The target is a bacterial dinitrogenase iron-molybdenum cofactor biosynthesis domain-containing protein.

Target sequence: MSERRVRIVARDLFFRAKLEAIARAAGWTVSPSGPAAIAVVELAGKSSLELVAELAGSGVAVLAFGPHVEGELLRAARLRGAEVVPNSKVEARLKELLSEEQGTGRKL

Starting nanobody, numbered sequentially along the chain: QVQLVESGGGLVQPRGSLRLSCAASGFTGIIIRVSWYRQAPGKEREMVSTIFIRDGETNYSDSVKGRFTISRDNAKNTVYLHMNSLKPEDTAVYYCNAASARENPWGQGTQVTVSS

The predicted pose of the binder on its target:
Amino acid sequence: MSERRVRIVARDLFFRAKLEAIARAAGWTVSPSGPAAIAVVELAGKSSLELVAELAGSGVAVLAFGPHVEGELLRAARLRGAEVVPNSKVEARLKELLSEEQGTGRKL
Amino acid sequence: QVQLVESGGGLVQPRGSLRLSCAASGFTGIIIRVSWYRQAPGKEREMVSTIFIRDGETNYSDSVKGRFTISRDNAKNTVYLHMNSLKPEDTAVYYCNAASARENPWGQGTQVTVSS
């Protein structure tokens, strides 16, 4: 049942290309839809918040990102169960998440 | 083998308190976050509270903010939901869910009933 699949949902083609490259370099399969253990979601508006709620509510680990000046949008995603970072941190945070899965027997 | 076990539900009077526990075992991936959800009859399941394990950040739905507290005990691999000032509308089955890069199981649920 464990799969090394990450779903990347980003409108900005530059972010999407970078995030996909990070995932593939870490040995993960990139999937635009369907089941995944981790989802990375660019926050843009109501539809992105609805997707976050759906994914988190189905048990997916959601990493959402957006402009740091969009405080209300970032907070709204957090309230829907996502881990939230500003645009400038999403690449580093994804690297950490994918690395943590491989690395250690960390406890809660 | 991966398991979440909820406990601590029960019948309580309005304005009462309960503490729910979610004990995790058997995970092969590092747990990223633990969430409590609840579902009342005839309603959709809703998020109640989430704790992110790396930095301890917590979030609460507006309906429980100020009344519920989520916390963790790393040594026991357990997350708690301390519920205060309970209201009849808090009546629901409470589920915990944990997500890692490899597993994202749900517990079987624990019933909380707030009588009038």
């Amino acid at each position: 049942m464990s799969e090394r699949r990450v779903r990347i949902v980003a409108r900005d083609l530059f972010f999407r290309a970078k995030l996909e490259a990070i995932a593939r370099a870490a040995g993960w399969t990139v999937s635009p839809s369907g089941p995944a253990a981790i989802a990375v979601v660019e926050l843009a508006g109501k539809s992105s918040l609805e997707l976050v709620a759906e994914l988190a509510g189905s048990g997916v680990a959601v990493l959402a990102f957006g402009p740091h000046v969009e405080g209300e949008l970032l907070r709204a995603a957090r309230l829907r169960g996502a881990e939230v970072v500003p645009n400038s941190k999403v690449e580093a945070r994804l690297k950490e998440l994918l690395s943590e899965e491989q690395g250690t027997g960390r406890k809660l | 083998q991966v398991q979440l076990v909820e406990s601590g539900g029960g019948l309580v009077q309005p304005r009462g308190s309960l503490r729910l526990s979610c004990a995790a075992s058997g995970f092969t991936g590092i747990i990223i976050r633990v969430s409590w959800y609840r579902q009342a009859p005839g309603k959709e399941r809703e998020m109640v509270s989430t704790i992110f394990i790396r930095d301890g950040e917590t979030n609460y739905s507006d309906s429980v903010k100020g009344r519920f507290t989520i916390s963790r005990d790393n040594a026991k691999n357990t997350v708690y939901l301390h519920m205060n000032s309970l209201k009849p509308e808090d009546t629901a089955v409470y589920y915990c869910n944990a997500a890692s890069a490899r597993e994202n199981p749900w517990g079987q649920g624990t019933q909380v009933t707030v009588s009038s």

None of these binders has been made or assayed; all structures and binding effects are predictions.

## Variant A101N

The binder's A101, in CDR3, rests against target W28 and E101. A101N is predicted to leave affinity about unchanged. Asparagine keeps the W28 contact and trades target E101 for I38, so a modest polar side chain seems to fit. The starting design remains the running best.

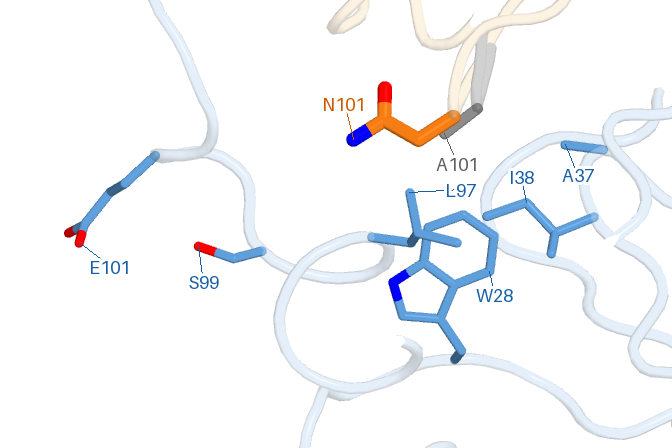
A101N beside target W28, I38 and E101, with the old side chain gray, the new one orange and target residues blue. These views use one predicted model apiece and draw its polar contacts as dashes; some don't hold up in repeat predictions, and the text doesn't count them.

## Variant R102N

In CDR3, the binder's R102 lies near the like-charged target R4. Compared with the running best, R102N is predicted to preserve affinity. Asparagine removes the charge and hydrogen-bonds to target Q102, but this brings no clear benefit, and the mutation is not kept.

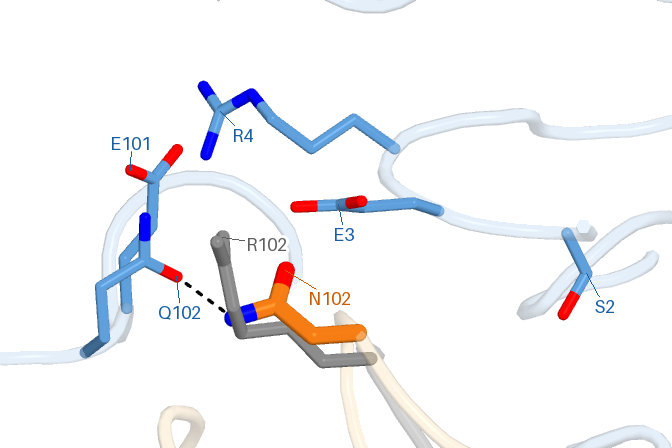
R102N with target R4 and Q102.

## Variant N104L

The binder's N104, in CDR3, lies against target G59 and hydrogen-bonds to its backbone. The computed effect of N104L is reduced binding. Leucine touches target A37, G59 and V60 but cannot make the hydrogen bond, and binder Y37 loses its bond to target G57. The added nonpolar contact apparently does not compensate, so asparagine stays.

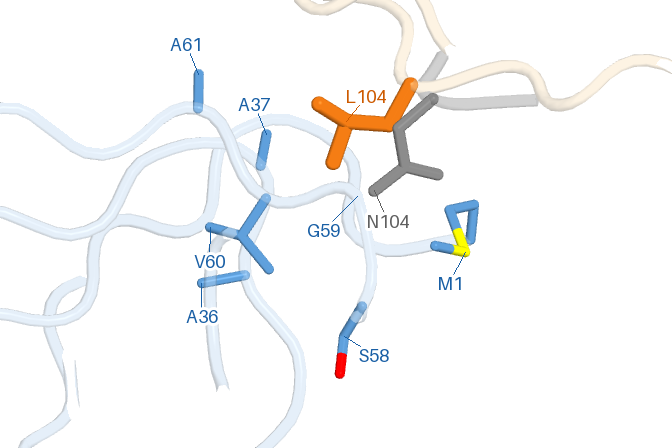
N104L with target A37, G59 and V60.

## Variant S100A

The binder's S100, in CDR3, only grazes target A37. S100A brings a predicted gain in affinity and becomes the running best. Alanine just brushes target A61, while binder I30 moves from target E100 to E96 and L97, and binder R33 and Y37 lose backbone hydrogen bonds. Local contacts do not explain the gain; dropping the hydroxyl may let the loops settle differently.

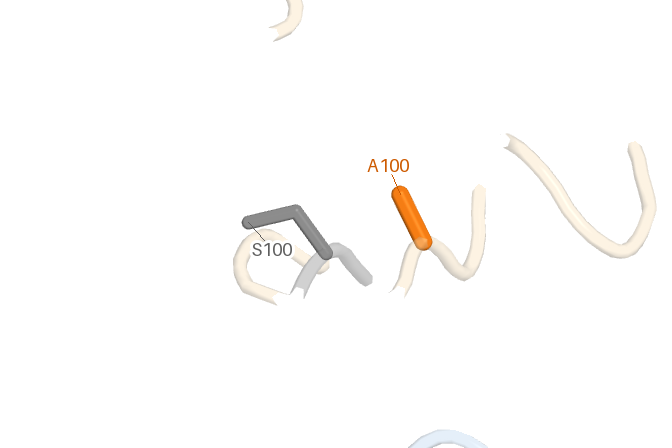
S100A, with no target residue near enough to be drawn.

## Variant R54P

In the running best, CDR2 residue R54 presses against target R93, another positive side chain. R54P is predicted to reduce affinity sharply and is discarded. No reliable bound arrangement emerges. Proline removes the like charge, but its ring may distort the loop.

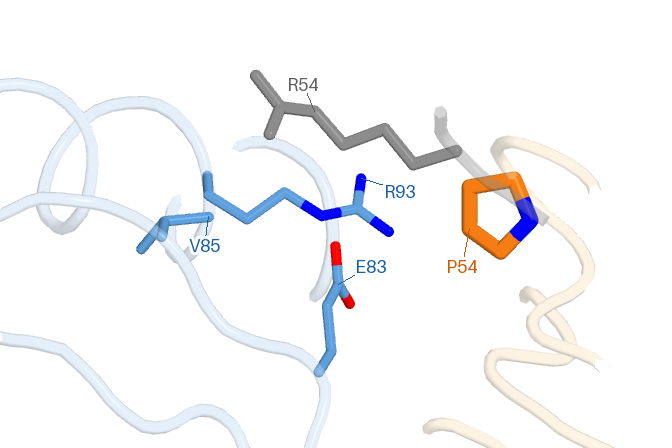
R54P with target E83, V85 and R93.

## Variant R54S

R54S replaces the same binder arginine beside target R93. Modelled binding improves, and this variant, which retains S100A, becomes the running best. Serine only skims target E83 and R93, while binder R33 and Y37 regain their bonds to the backbone of target V60 and A56. Serine probably relieves repulsion without the backbone restriction of proline.

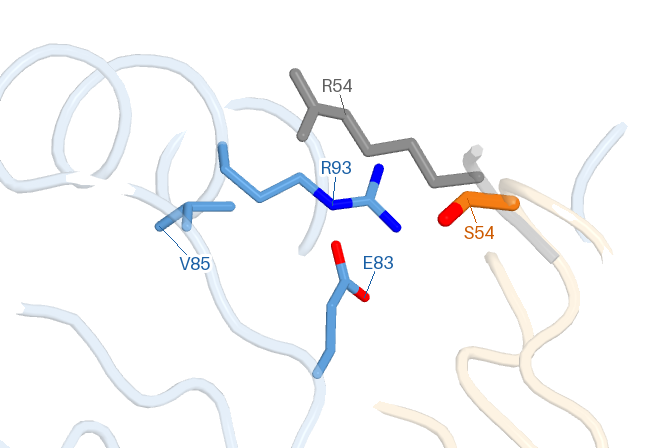
R54S with target E83, V85 and R93.

## Variant I53P

The binder's I53, in CDR2, contacts L108, the last residue of the target sequence. I53P gives a predicted loss in affinity and is not kept. Proline still reaches L108, but binder R33 and Y37 lose hydrogen bonds to the target backbone at A56, as does R33 at V60. A changed loop shape may disturb these more distant bonds.

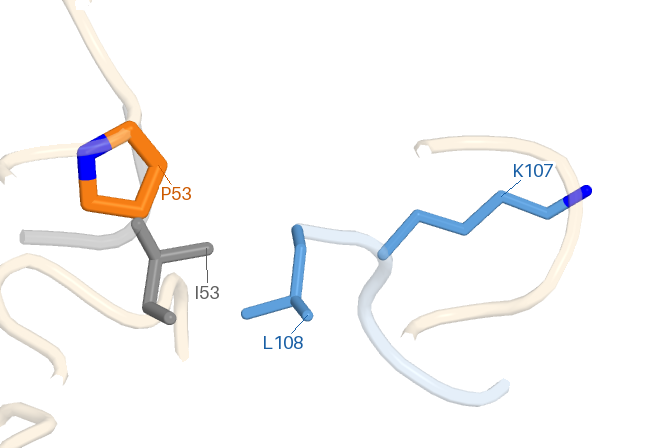
I53P with target K107 and L108.

## Variant I30V

In CDR1, the binder's I30 lies against target E96 and L97. Compared with the running best, I30V is expected to weaken binding. Valine keeps L97 but loses E96, and binder R33 lets go of target V60. The extra reach of isoleucine seems useful along this helix, and it stays.

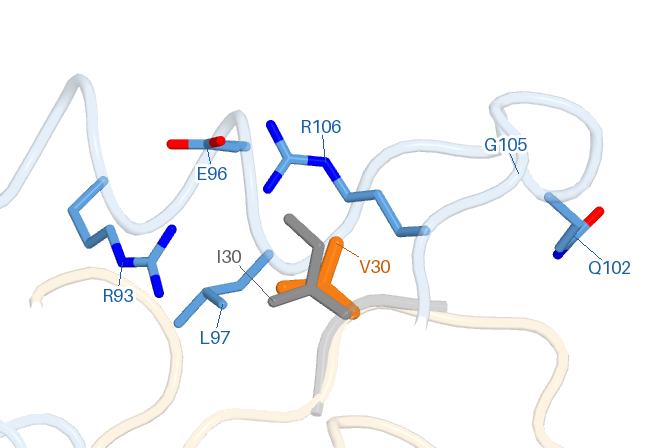
I30V with target E96 and L97.

## Variant A100I

The binder's A100 makes glancing contact with target A37 and A61. The computed effect of A100I is a large drop in binding, so alanine stays. The model cannot place this variant with confidence. Since alanine outperforms both serine and isoleucine, the position probably needs to be small as well as nonpolar.

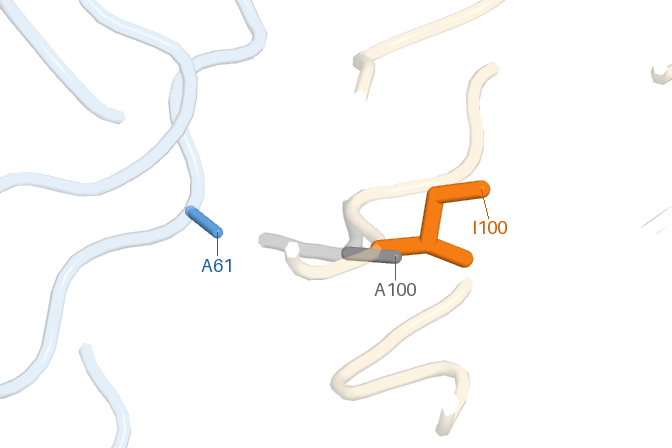
A100I with target A61.

## Variant N104Y

The binder's N104 now hydrogen-bonds to the backbone of target A37 and touches A37 and G59. N104Y produces a steep predicted loss in affinity and is dropped. Its binding mode is uncertain. Taken with leucine, the result suggests that this stretch of target backbone suits a compact amide better than a larger, more hydrophobic group.

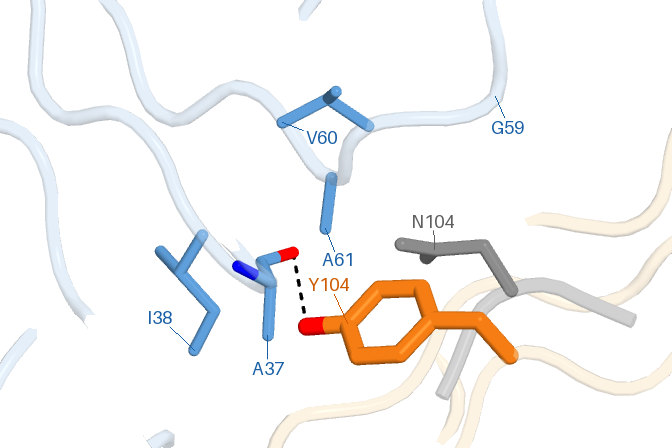
N104Y with target A37 and G59.

## Variant F52H

The binder's F52, in CDR2, spreads across target R78, G81, A82 and E83. F52H is predicted to reduce affinity greatly and is set aside. No dependable complex is found. Histidine's smaller, more polar ring may cover this patch poorly.

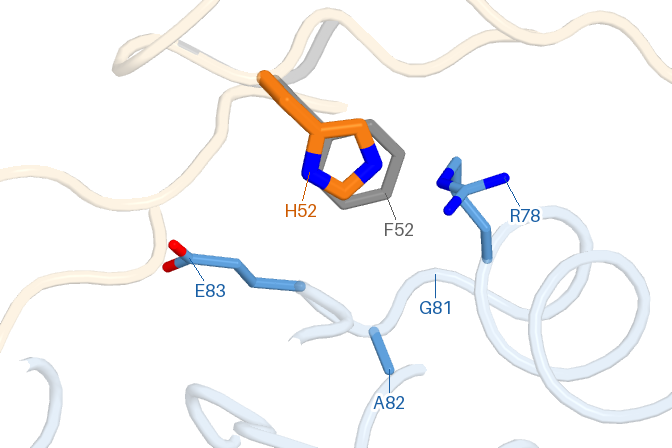
F52H with target R78, G81, A82 and E83.

## Variant N97R

At the base of CDR3, the binder's N97 lightly touches target G59. With N97R, modelled binding falls far below the running best, which stands. The variant has no convincing placement on the target. So slight an original contact explains little, though a long, charged side chain may crowd the interface.

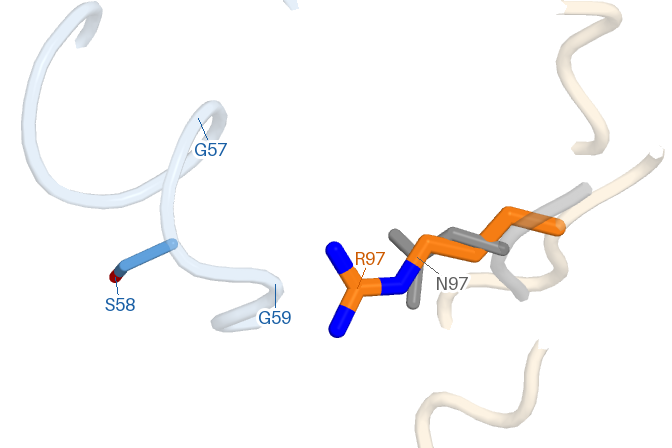
N97R with target G57, S58 and G59.

## Variant I31P

The binder's I31, in CDR1, nestles against target L108. I31P causes a large predicted loss in affinity and is not retained. Proline makes no lasting target contact, binder I30 leaves target E96 and L97, and binder R72 leaves target L108. Losing the hydrophobic contact, perhaps together with a bend in the loop, seems to loosen the surrounding interface.

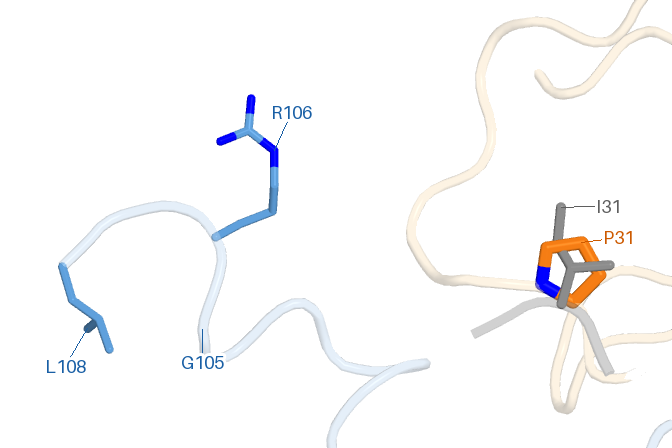
I31P with target G105, R106 and L108.

## Variant E103G

In CDR3, the binder's E103 only brushes target S2 and A37. Compared with the running best, E103G is expected to weaken binding severely, so glutamate stays. Glycine still skims A37; binder R102 gains a backbone bond to target S99, and binder I32 loses target A61. These changes hardly explain so large an effect, but glycine may make the loop too flexible.

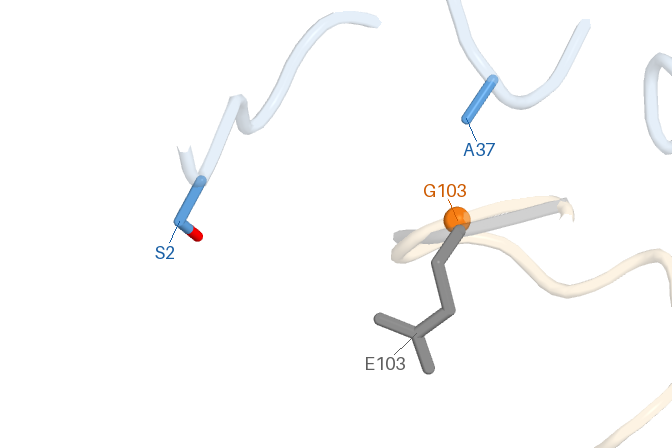
E103G with target S2 and A37.

## Variant F52Y

F52Y adds a hydroxyl to the binder ring that covers target R78 and G81 through E83. Computed binding is much poorer, and the mutation is dropped. The binder shifts: tyrosine hydrogen-bonds to target E83 and touches L97, but leaves R78, G81 and A82, while binder I30 loses target E96 and L97. The new bond apparently comes at the cost of the original fit.

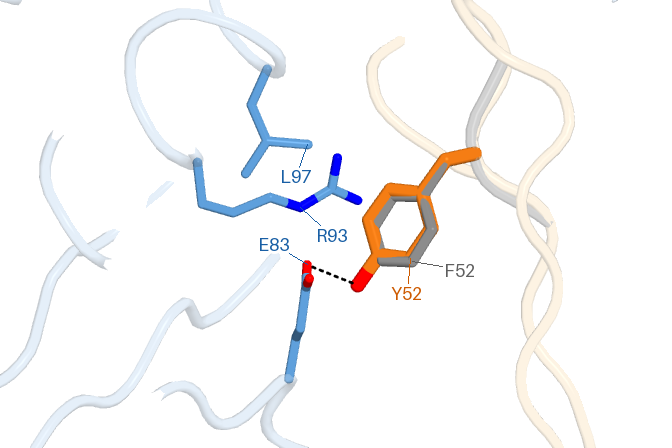
F52Y with target E83, R93 and L97, the old binder laid onto the new pose.

## Variant I31S

I31S puts a small polar residue where the binder's isoleucine meets target L108. The prediction is a major loss in affinity, and isoleucine stays. The bound structure cannot be modelled reliably. Serine lacks proline's ring, so their common shortcoming is probably the loss of a sizeable hydrophobic partner for L108.

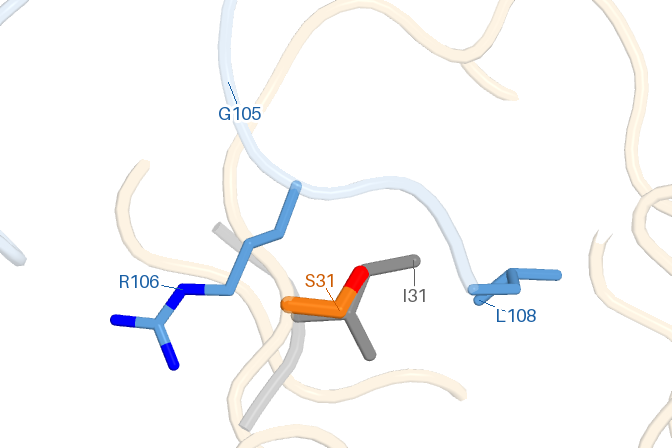
I31S with target G105, R106 and L108.

## Variant A101L

In the running best, the binder's A101 sits against target W28 and I38. A101L is predicted to reduce affinity drastically and is discarded. No trustworthy docking results. Although these neighbours are hydrophobic, leucine may be too bulky for a space that accepted asparagine in the starting design.

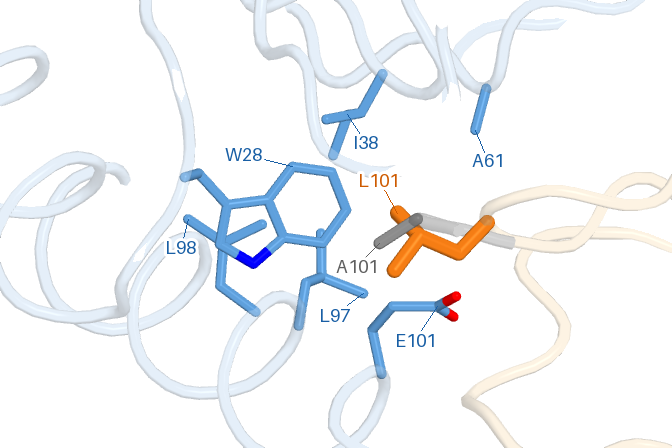
A101L with target W28, I38, A61 and L97.

## Variant F52I

F52I replaces the binder's aromatic ring over target R78, G81, A82 and E83 with a branched aliphatic group. Modelled binding declines sharply, and phenylalanine stays. Isoleucine retains only E83; binder R33 loses its bond to target V60, and binder A101 loses target I38. With histidine and tyrosine, this suggests that the patch needs a side chain that is both flat and nonpolar.

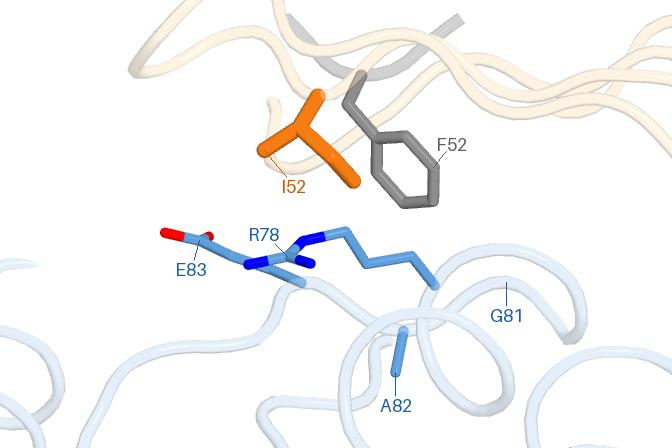
F52I with target R78, G81, A82 and E83.

## The final design and its interface

The best design overall carries S100A and R54S. It is predicted to bind far better than the starting nanobody, with a confidently modelled interface.

Final sequence: QVQLVESGGGLVQPRGSLRLSCAASGFTGIIIRVSWYRQAPGKEREMVSTIFISDGETNYSDSVKGRFTISRDNAKNTVYLHMNSLKPEDTAVYYCNAAAARENPWGQGTQVTVSS

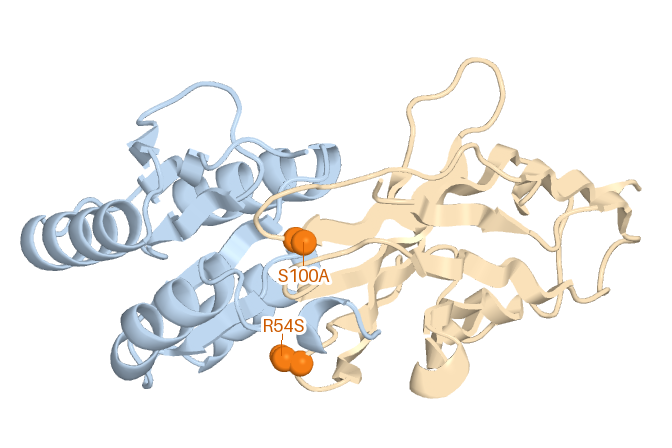
The final complex, with the target pale blue, the binder pale orange and the side chains that differ from the start as orange spheres.

The predictions favor closely fitted hydrophobic contacts: phenylalanine at binder position 52 over target R78 and G81 through E83, isoleucine at 30 against target E96 and L97, and isoleucines at 31 and 53 against target L108. They also favor hydrogen bonds to the target backbone, from binder N104 to A37, R33 to A56 and V60, and Y37 to A56, although R33 and Y37 were never mutated themselves.

Elsewhere, the predictions favor small side chains: alanine at binder position 100, alanine or asparagine at 101, and neutral serine at 54 beside target R93. Binder position 102 appears to accept arginine or asparagine, while N97 and E103 seem worth keeping despite their faint contacts. The changes to avoid are proline at binder positions 31, 53 and 54, glycine at 103, added bulk at 97, 100, 101 and 104, and smaller or more polar replacements for the main hydrophobic contacts.